Reshaping a nanobody against a bacterial GIY-YIG protein

The starting design is a nanobody whose three binding loops lie across the strands and neighbouring helices of a bacterial GIY-YIG domain-containing protein. All structures and binding effects here are computed, and none has been measured.

Target sequence: MYGKNYYVYIMSNNHCTVFYIGITNNLDRRSLEHIHKLHKNSFTAKYNIEKLLYYETYDNPDDAIRREKQLKKWGRSKKLMLIKKENPEMRNLLEE

Starting nanobody: QVQLVETGGGLVQPGGSLRLSCTASGFSLRFFDNNWVRQAPGKGLEWLSGIRVLSGRIYYADSVKGRFTISRDNAKNTLYLQMNSLQPDDTAVYFCARRGRGPPGGSRIYWGQGTQVTVSS

Modelled complex:
Amino acid sequence: MYGKNYYVYIMSNNHCTVFYIGITNNLDRRSLEHIHKLHKNSFTAKYNIEKLLYYETYDNPDDAIRREKQLKKWGRSKKLMLIKKENPEMRNLLEE
Amino acid sequence: QVQLVETGGGLVQPGGSLRLSCTASGFSLRFFDNNWVRQAPGKGLEWLSGIRVLSGRIYYADSVKGRFTISRDNAKNTLYLQMNSLQPDDTAVYFCARRGRGPPGGSRIYWGQGTQVTVSS
């Protein structure tokens, strides 16, 4: 009866200097660690992308894809404003 | 696959207490705003309390502030509403609701089936 959930997320390194934007249908720690650690020669492995700073929820995967592409085009200051509106302390949401 | 199931309703005397539970499946409550809402006989929906997940803030409607307490157990994927000092005008069907994060229209609100609370001598 109910549909799947899709998450557009922003992760960072511990110092919050490097941002990574992605989509997943499972936002838990193990799924995110799997995605980011299996790319050992990837951007996420090189910069130790470990903190979840922000996410949005979607019922429709096409809407999530569209939003991900939009967020990837944003400069750093716009991403920071979006994150800090809901997570002003830049806390790792995986550690709640 | 997304489901919310409320339990813990029943008949209670004025001044009594009840604890409602809302167990979620198909998603993790910790990633959504969680709310309690009620509908008294012949009335509209009344928002009671909520947890905003990212800020961690808890809010109460004035009508229940001081008497009701919302909480969440992430390990059990369950939302609670502790209701004390119940009065006859608290009689209603109580629902839990899940609200997504982000732009309007991105995710619909999901509701449980509700649980009946009746406060009567």

Numbering is sequential along each chain, with no antibody scheme. The nanobody's F31, in CDR1, and L54, in CDR2, both rest against target Y55. R52 forms a salt bridge with target E86, while CDR3 runs alongside target T57 and D59. Each round changes the parent sequence, meaning the best nanobody so far.

1. What does L54->I do in CDR2? The modelled interaction gets stronger, and the change is kept. Isoleucine retains leucine's contacts with target Y55, E86 and L93, adds target Y54 and N87, and hydrogen bonds through its backbone to target R91. Branching nearer the backbone seems to suit this site.

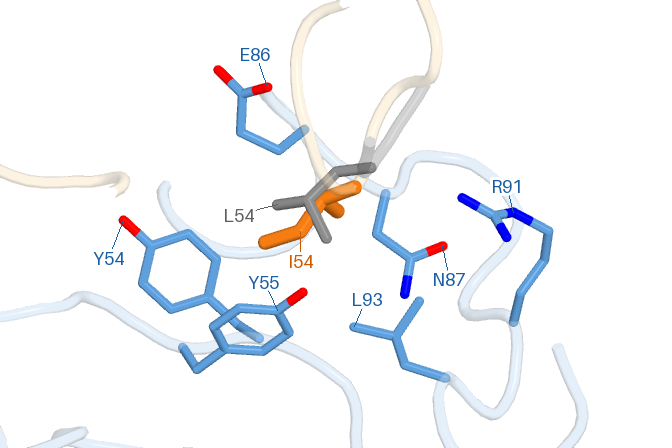
L54->I, with the old side chain gray, the new one orange, and target Y54, Y55, E86, N87, R91 and L93 blue. The close-ups each come from a single predicted structure, whose polar contacts are dashed; a bond that most other predictions lack is treated as absent in the text.

2. How do R101->S and P104->Y fare in CDR3? They strengthen the modelled interaction and join the parent sequence. Serine preserves the backbone pairing with target T57 and adds a side-chain hydrogen bond. Where proline had no lasting partner, tyrosine lies against target Y58, D63, R66 and R67 and bonds to target Q70. Either change could be responsible.

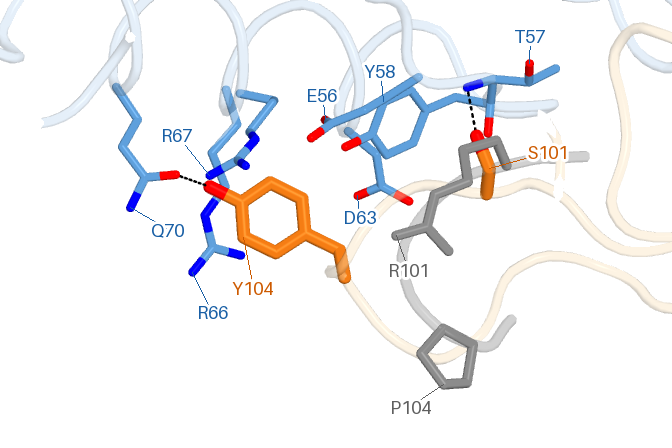
R101->S and P104->Y beside target T57, Y58, D63, R66, R67 and Q70.

3. What about F27->S, R57->H and Y104->F, one in each loop? The modelled interaction is about the same, so the parent sequence stays. Binder positions 27 and 57 only graze the target to begin with. F104 keeps the ring contacts but loses the bond to target Q70, suggesting the hydroxyl contributes little.

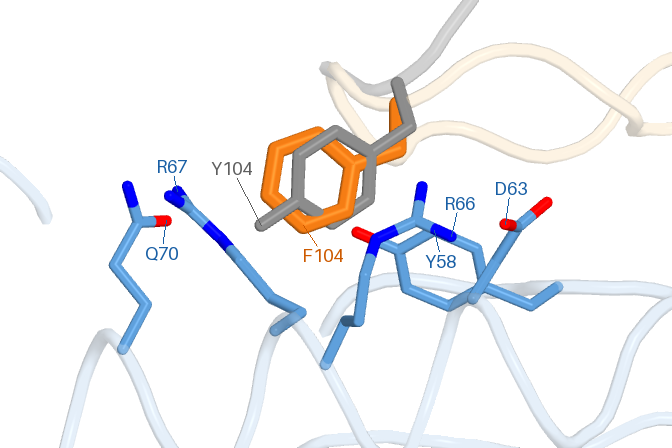
Y104->F with target Y58, D63, R66, R67 and Q70.

4. What follows from V53->S and G56->K in CDR2, with R108->S in CDR3? A stronger modelled interaction, so all three carry forward. S53 trades nonpolar contact with target Y55 for a hydrogen bond. K56 reaches target E96 with a salt bridge unavailable to glycine, and S108 adds a side-chain bond to the existing backbone bond with target D59. The credit cannot be divided here.

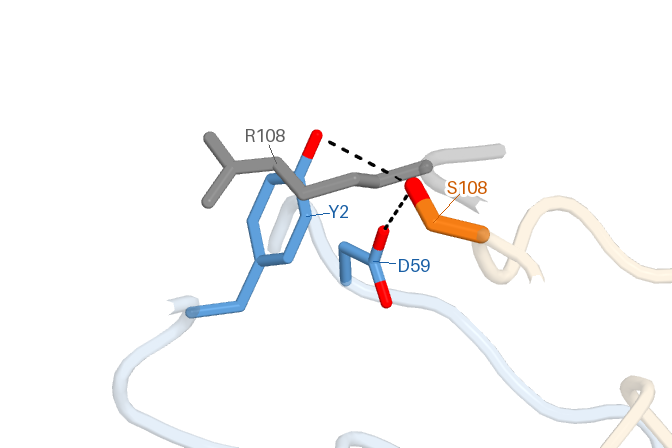
R108->S near target Y2 and D59.

5. What happens with I54->L in this newer setting? The modelled interaction gets weaker, and isoleucine stays. Leucine still touches target Y54, Y55 and E86 but loses target L93 and the backbone bond to target R91. The two side chains are equal in size, so shape is the likely cause.

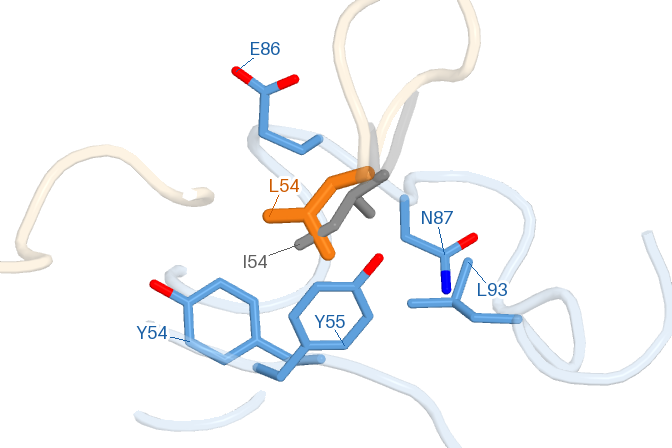
I54->L among target Y54, Y55, E86, N87 and L93.

6. Does G100->N in CDR3 make a difference? The modelled interaction holds level, and the change is set aside. Glycine only brushes target T57, whereas asparagine hydrogen bonds to target T57 and D59. Losses elsewhere, including the backbone bond from binder S55 to target E86, may offset this.

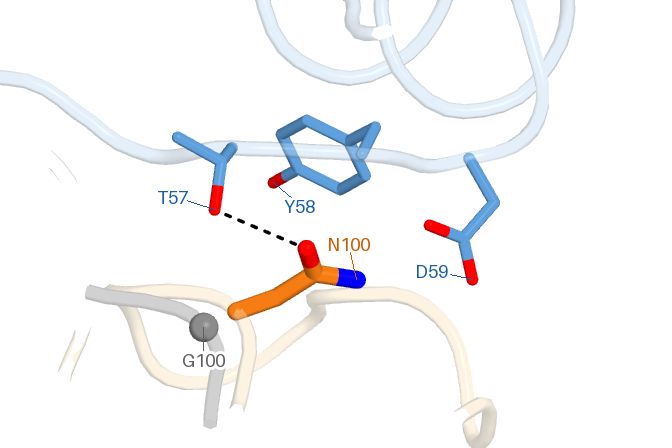
G100->N beside target T57, Y58 and D59.

7. And G100->N combined with N34->M and P103->I? The modelled interaction gets stronger, giving a new parent sequence. N100 settles against target T57 and Y58. I103 exchanges proline's contact with target Y54 for target R67 and a backbone bond to target Y58, while binder S101 and G102 gain bonds to target T57. Closer pairing with the strand may explain the gain, though M34, out of contact in CDR1, could act indirectly.

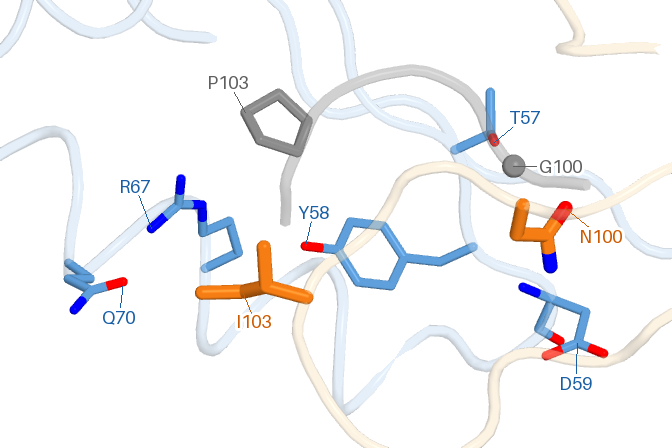
P103->I and G100->N with target T57, Y58, D59, R67 and Q70, the old binder overlaid on the new pose.

8. What comes of G106->S and S107->G? The modelled interaction is essentially unchanged, and neither is kept. These CDR3 positions have no stable target partner before or after, which probably explains their tolerance.

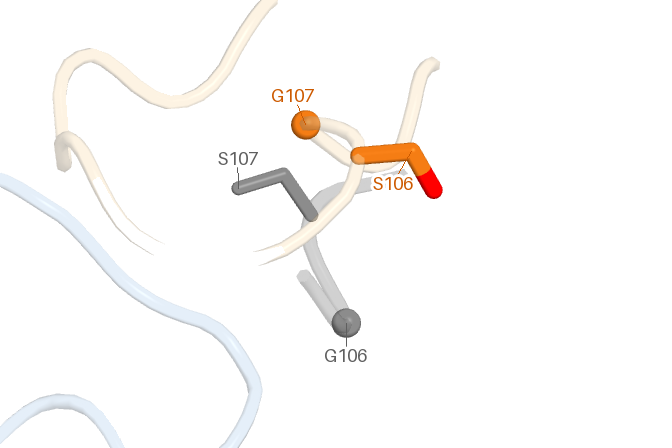
G106->S and S107->G, the old binder overlaid on the new pose, with no target residue close enough to draw.

9. How do the charge changes R57->E, R98->T and G106->K play out? They leave the modelled interaction much as it was and are not adopted. The binder gives up R57's glancing contact with target K85 and R98's hydrogen bond to target N5, while K106 finds no partner. Those lost contacts appear dispensable.

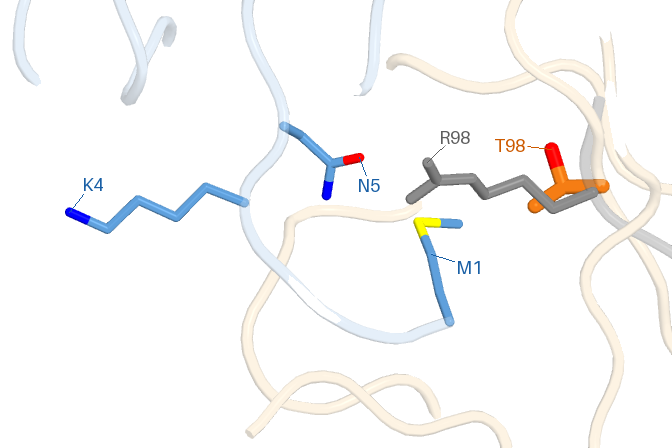
R98->T near target M1, K4 and N5.

10. What do I103->P and Y104->G do to CDR3? The modelled interaction stays about level, and the parent sequence stands. Tyrosine's contacts with the target helix vanish, but P103 meets target E56 and G104 takes over the backbone bond to target Y58. The loop may compensate by rearranging.

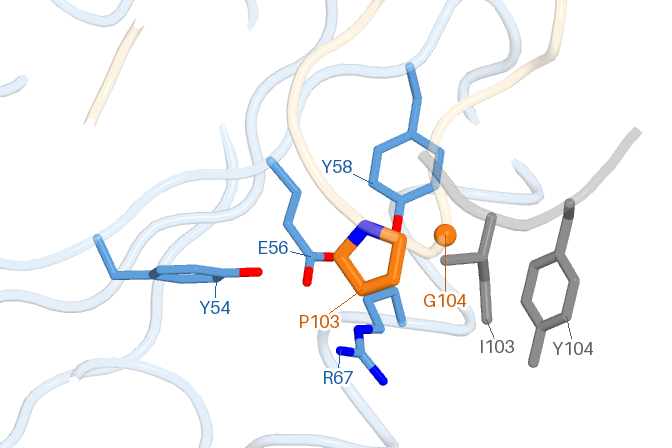
Y104->G and I103->P with target Y54, E56, Y58 and R67, the old binder overlaid on the new pose.

11. What of F27->H and S28->N in CDR1, plus S55->E in CDR2? The modelled interaction weakens, so they are dropped. H27 remains peripheral and N28 gains a bond to target D28. However, S55's backbone and side-chain bonds to target E86 give way to two neighbouring negative charges, making repulsion a plausible cause.

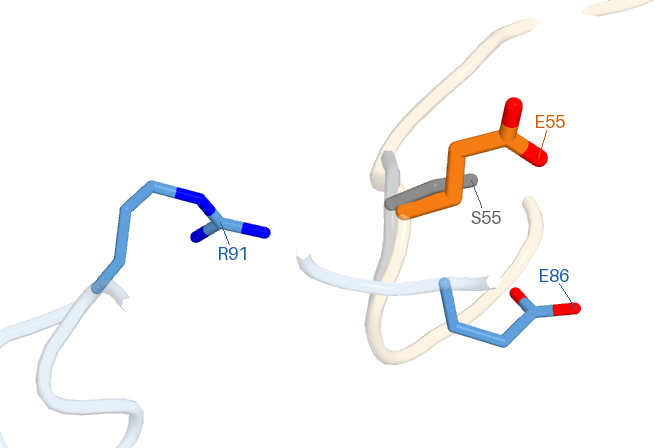
S55->E beside target E86 and R91.

12. Where do F31->I and S101->A lead? To a far weaker modelled interaction, and both are discarded. In the parent sequence, F31 nestles among target Y7, L27, D28 and Y55, and S101's hydroxyl bonds to target T57. Losing the ring or the hydroxyl could matter, but the variant cannot be placed reliably enough to tell.

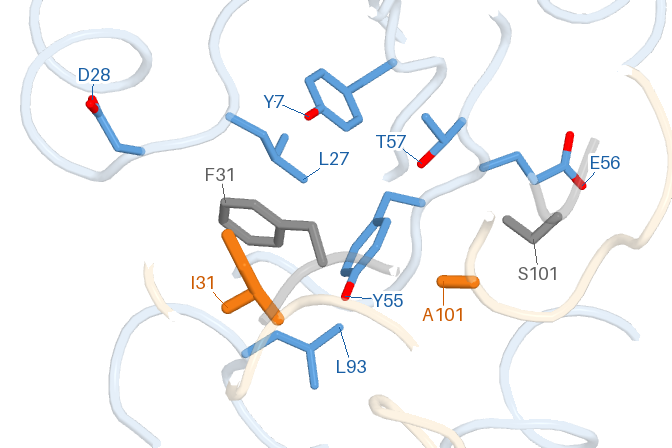
F31->I and S101->A with target Y7, L27, D28, Y55 and T57.

13. How about I54->N with N100->D? The modelled interaction gets much weaker, and neither survives. No dependable binding arrangement emerges, so the new contacts are unknown. Asparagine may suit I54's partly nonpolar site poorly, while aspartate brings negative charge to a position that touched target T57 and Y58, near the target's acidic D59.

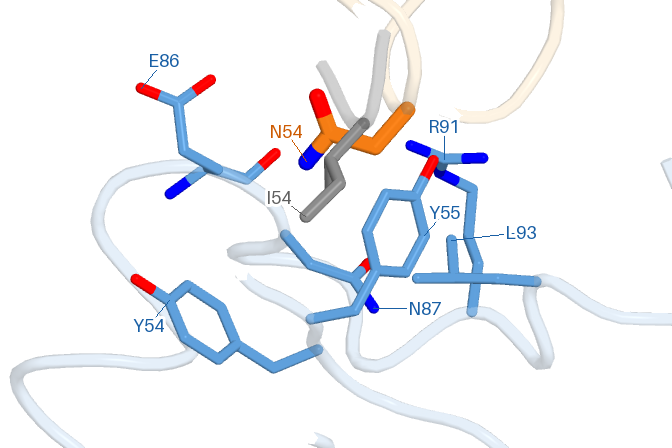
I54->N overlaid on the earlier design's pose, with target Y54, Y55, E86, N87, R91 and L93.

14. What is the effect of N100->H and G105->R in CDR3? The modelled interaction is weaker, so the parent sequence remains. Histidine adds hydrogen bonds to target T57 and D59, while arginine loses glycine's faint touch on target D63. Meanwhile, binder I54 loses target N87 and R91. Extra bulk in one loop may unsettle another.

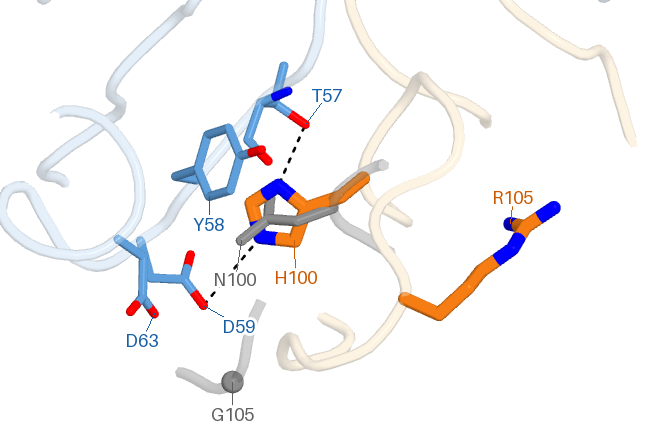
N100->H and G105->R beside target T57, Y58, D59 and D63.

15. Do K56->G and G106->S shift anything? The modelled interaction hardly moves, and they are not retained. Binder position 106 stays out of contact. Removing K56 sacrifices the salt bridge to target E96 but also takes a positive charge away from target R91, so the effects may cancel.

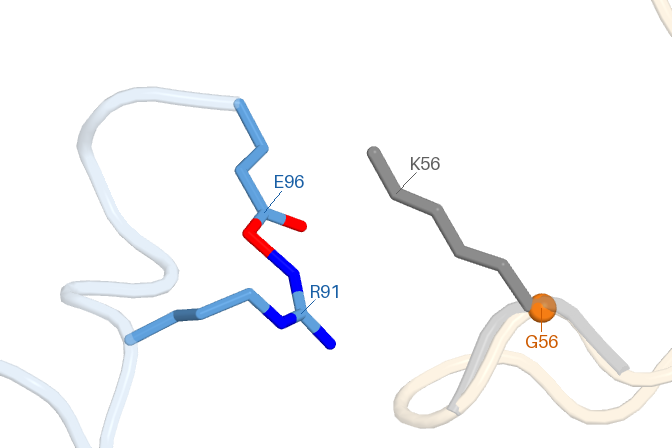
K56->G with target R91 and E96.

16. What happens with S55->N and G105->H? The modelled interaction gets weaker, and both are left behind. N55 bonds to target E86 but lacks serine's backbone pairing, and H105 finds no partner. Binder I54 again loses target N87 and R91, and binder Y104 loses target Q70. Added size at either changed position could be the cause.

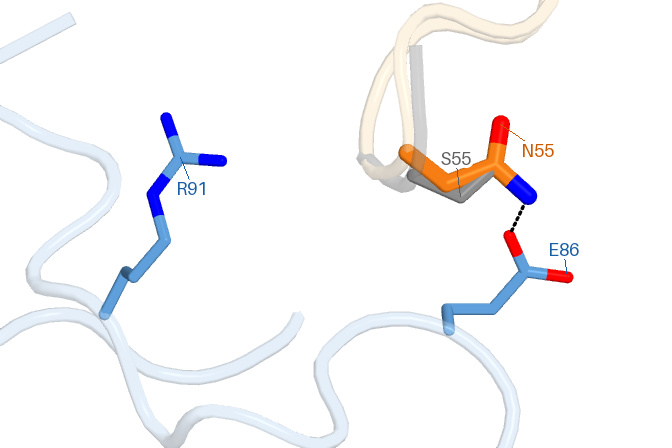
S55->N near target E86 and R91.

17. How does S28->P fare in CDR1? The modelled interaction is about the same, and serine stays. Serine skims target D28 and proline skims target Y7 and D28, so little seems to depend on this edge position.

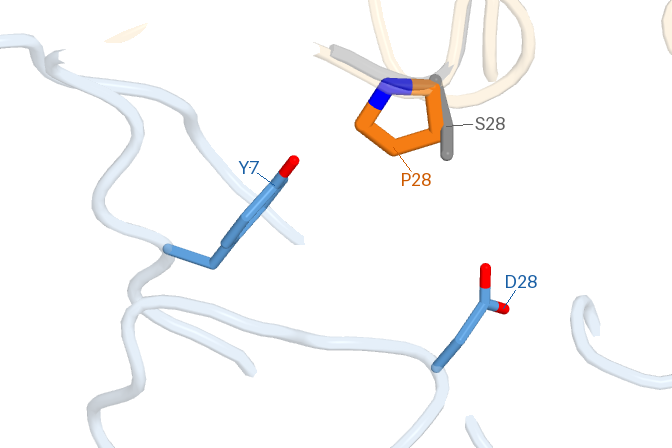
S28->P beside target Y7 and D28.

The best design is the one from round 7, carrying N34->M, V53->S, L54->I, G56->K, G100->N, R101->S, P103->I, P104->Y and R108->S. Its modelled interaction is far stronger than the starting design's, and its interface is predicted with confidence.

Final nanobody: QVQLVETGGGLVQPGGSLRLSCTASGFSLRFFDMNWVRQAPGKGLEWLSGIRSISKRIYYADSVKGRFTISRDNAKNTLYLQMNSLQPDDTAVYFCARRNSGIYGGSSIYWGQGTQVTVSS

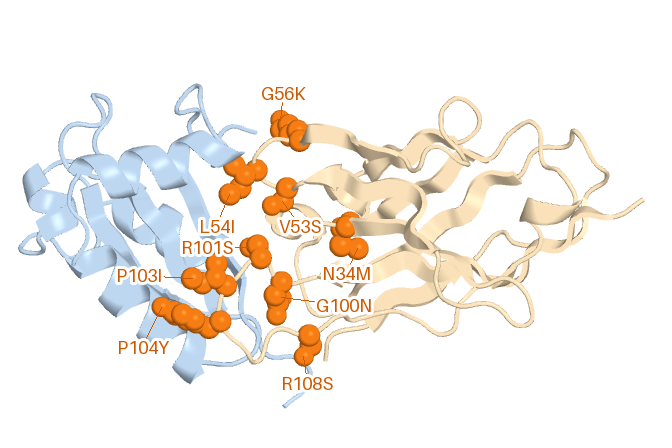
The final complex, with the target pale blue, the binder pale orange and side chains that differ from the start as orange spheres.

The predictions favor a binder that grips the surface around target Y55 with nonpolar side chains and pairs its CDR3 backbone with target T57. The clearest preference is isoleucine over leucine at binder position 54. Grouped changes also point to an aromatic F31, small hydroxyl-bearing S55 and S101, and a neutral N100. S53 and S108 offer hydrogen bonds to target Y55 and D59, whereas binder positions 28, 56, 57, 98, 104, 106 and 107 look more forgiving.

The models argue against acidic side chains facing target E86 or D59, and possibly against bulk at binder positions 55 and 105. They also suggest that new hydrogen bonds are a poor trade when CDR2 loosens its hold on the target between E86 and L93.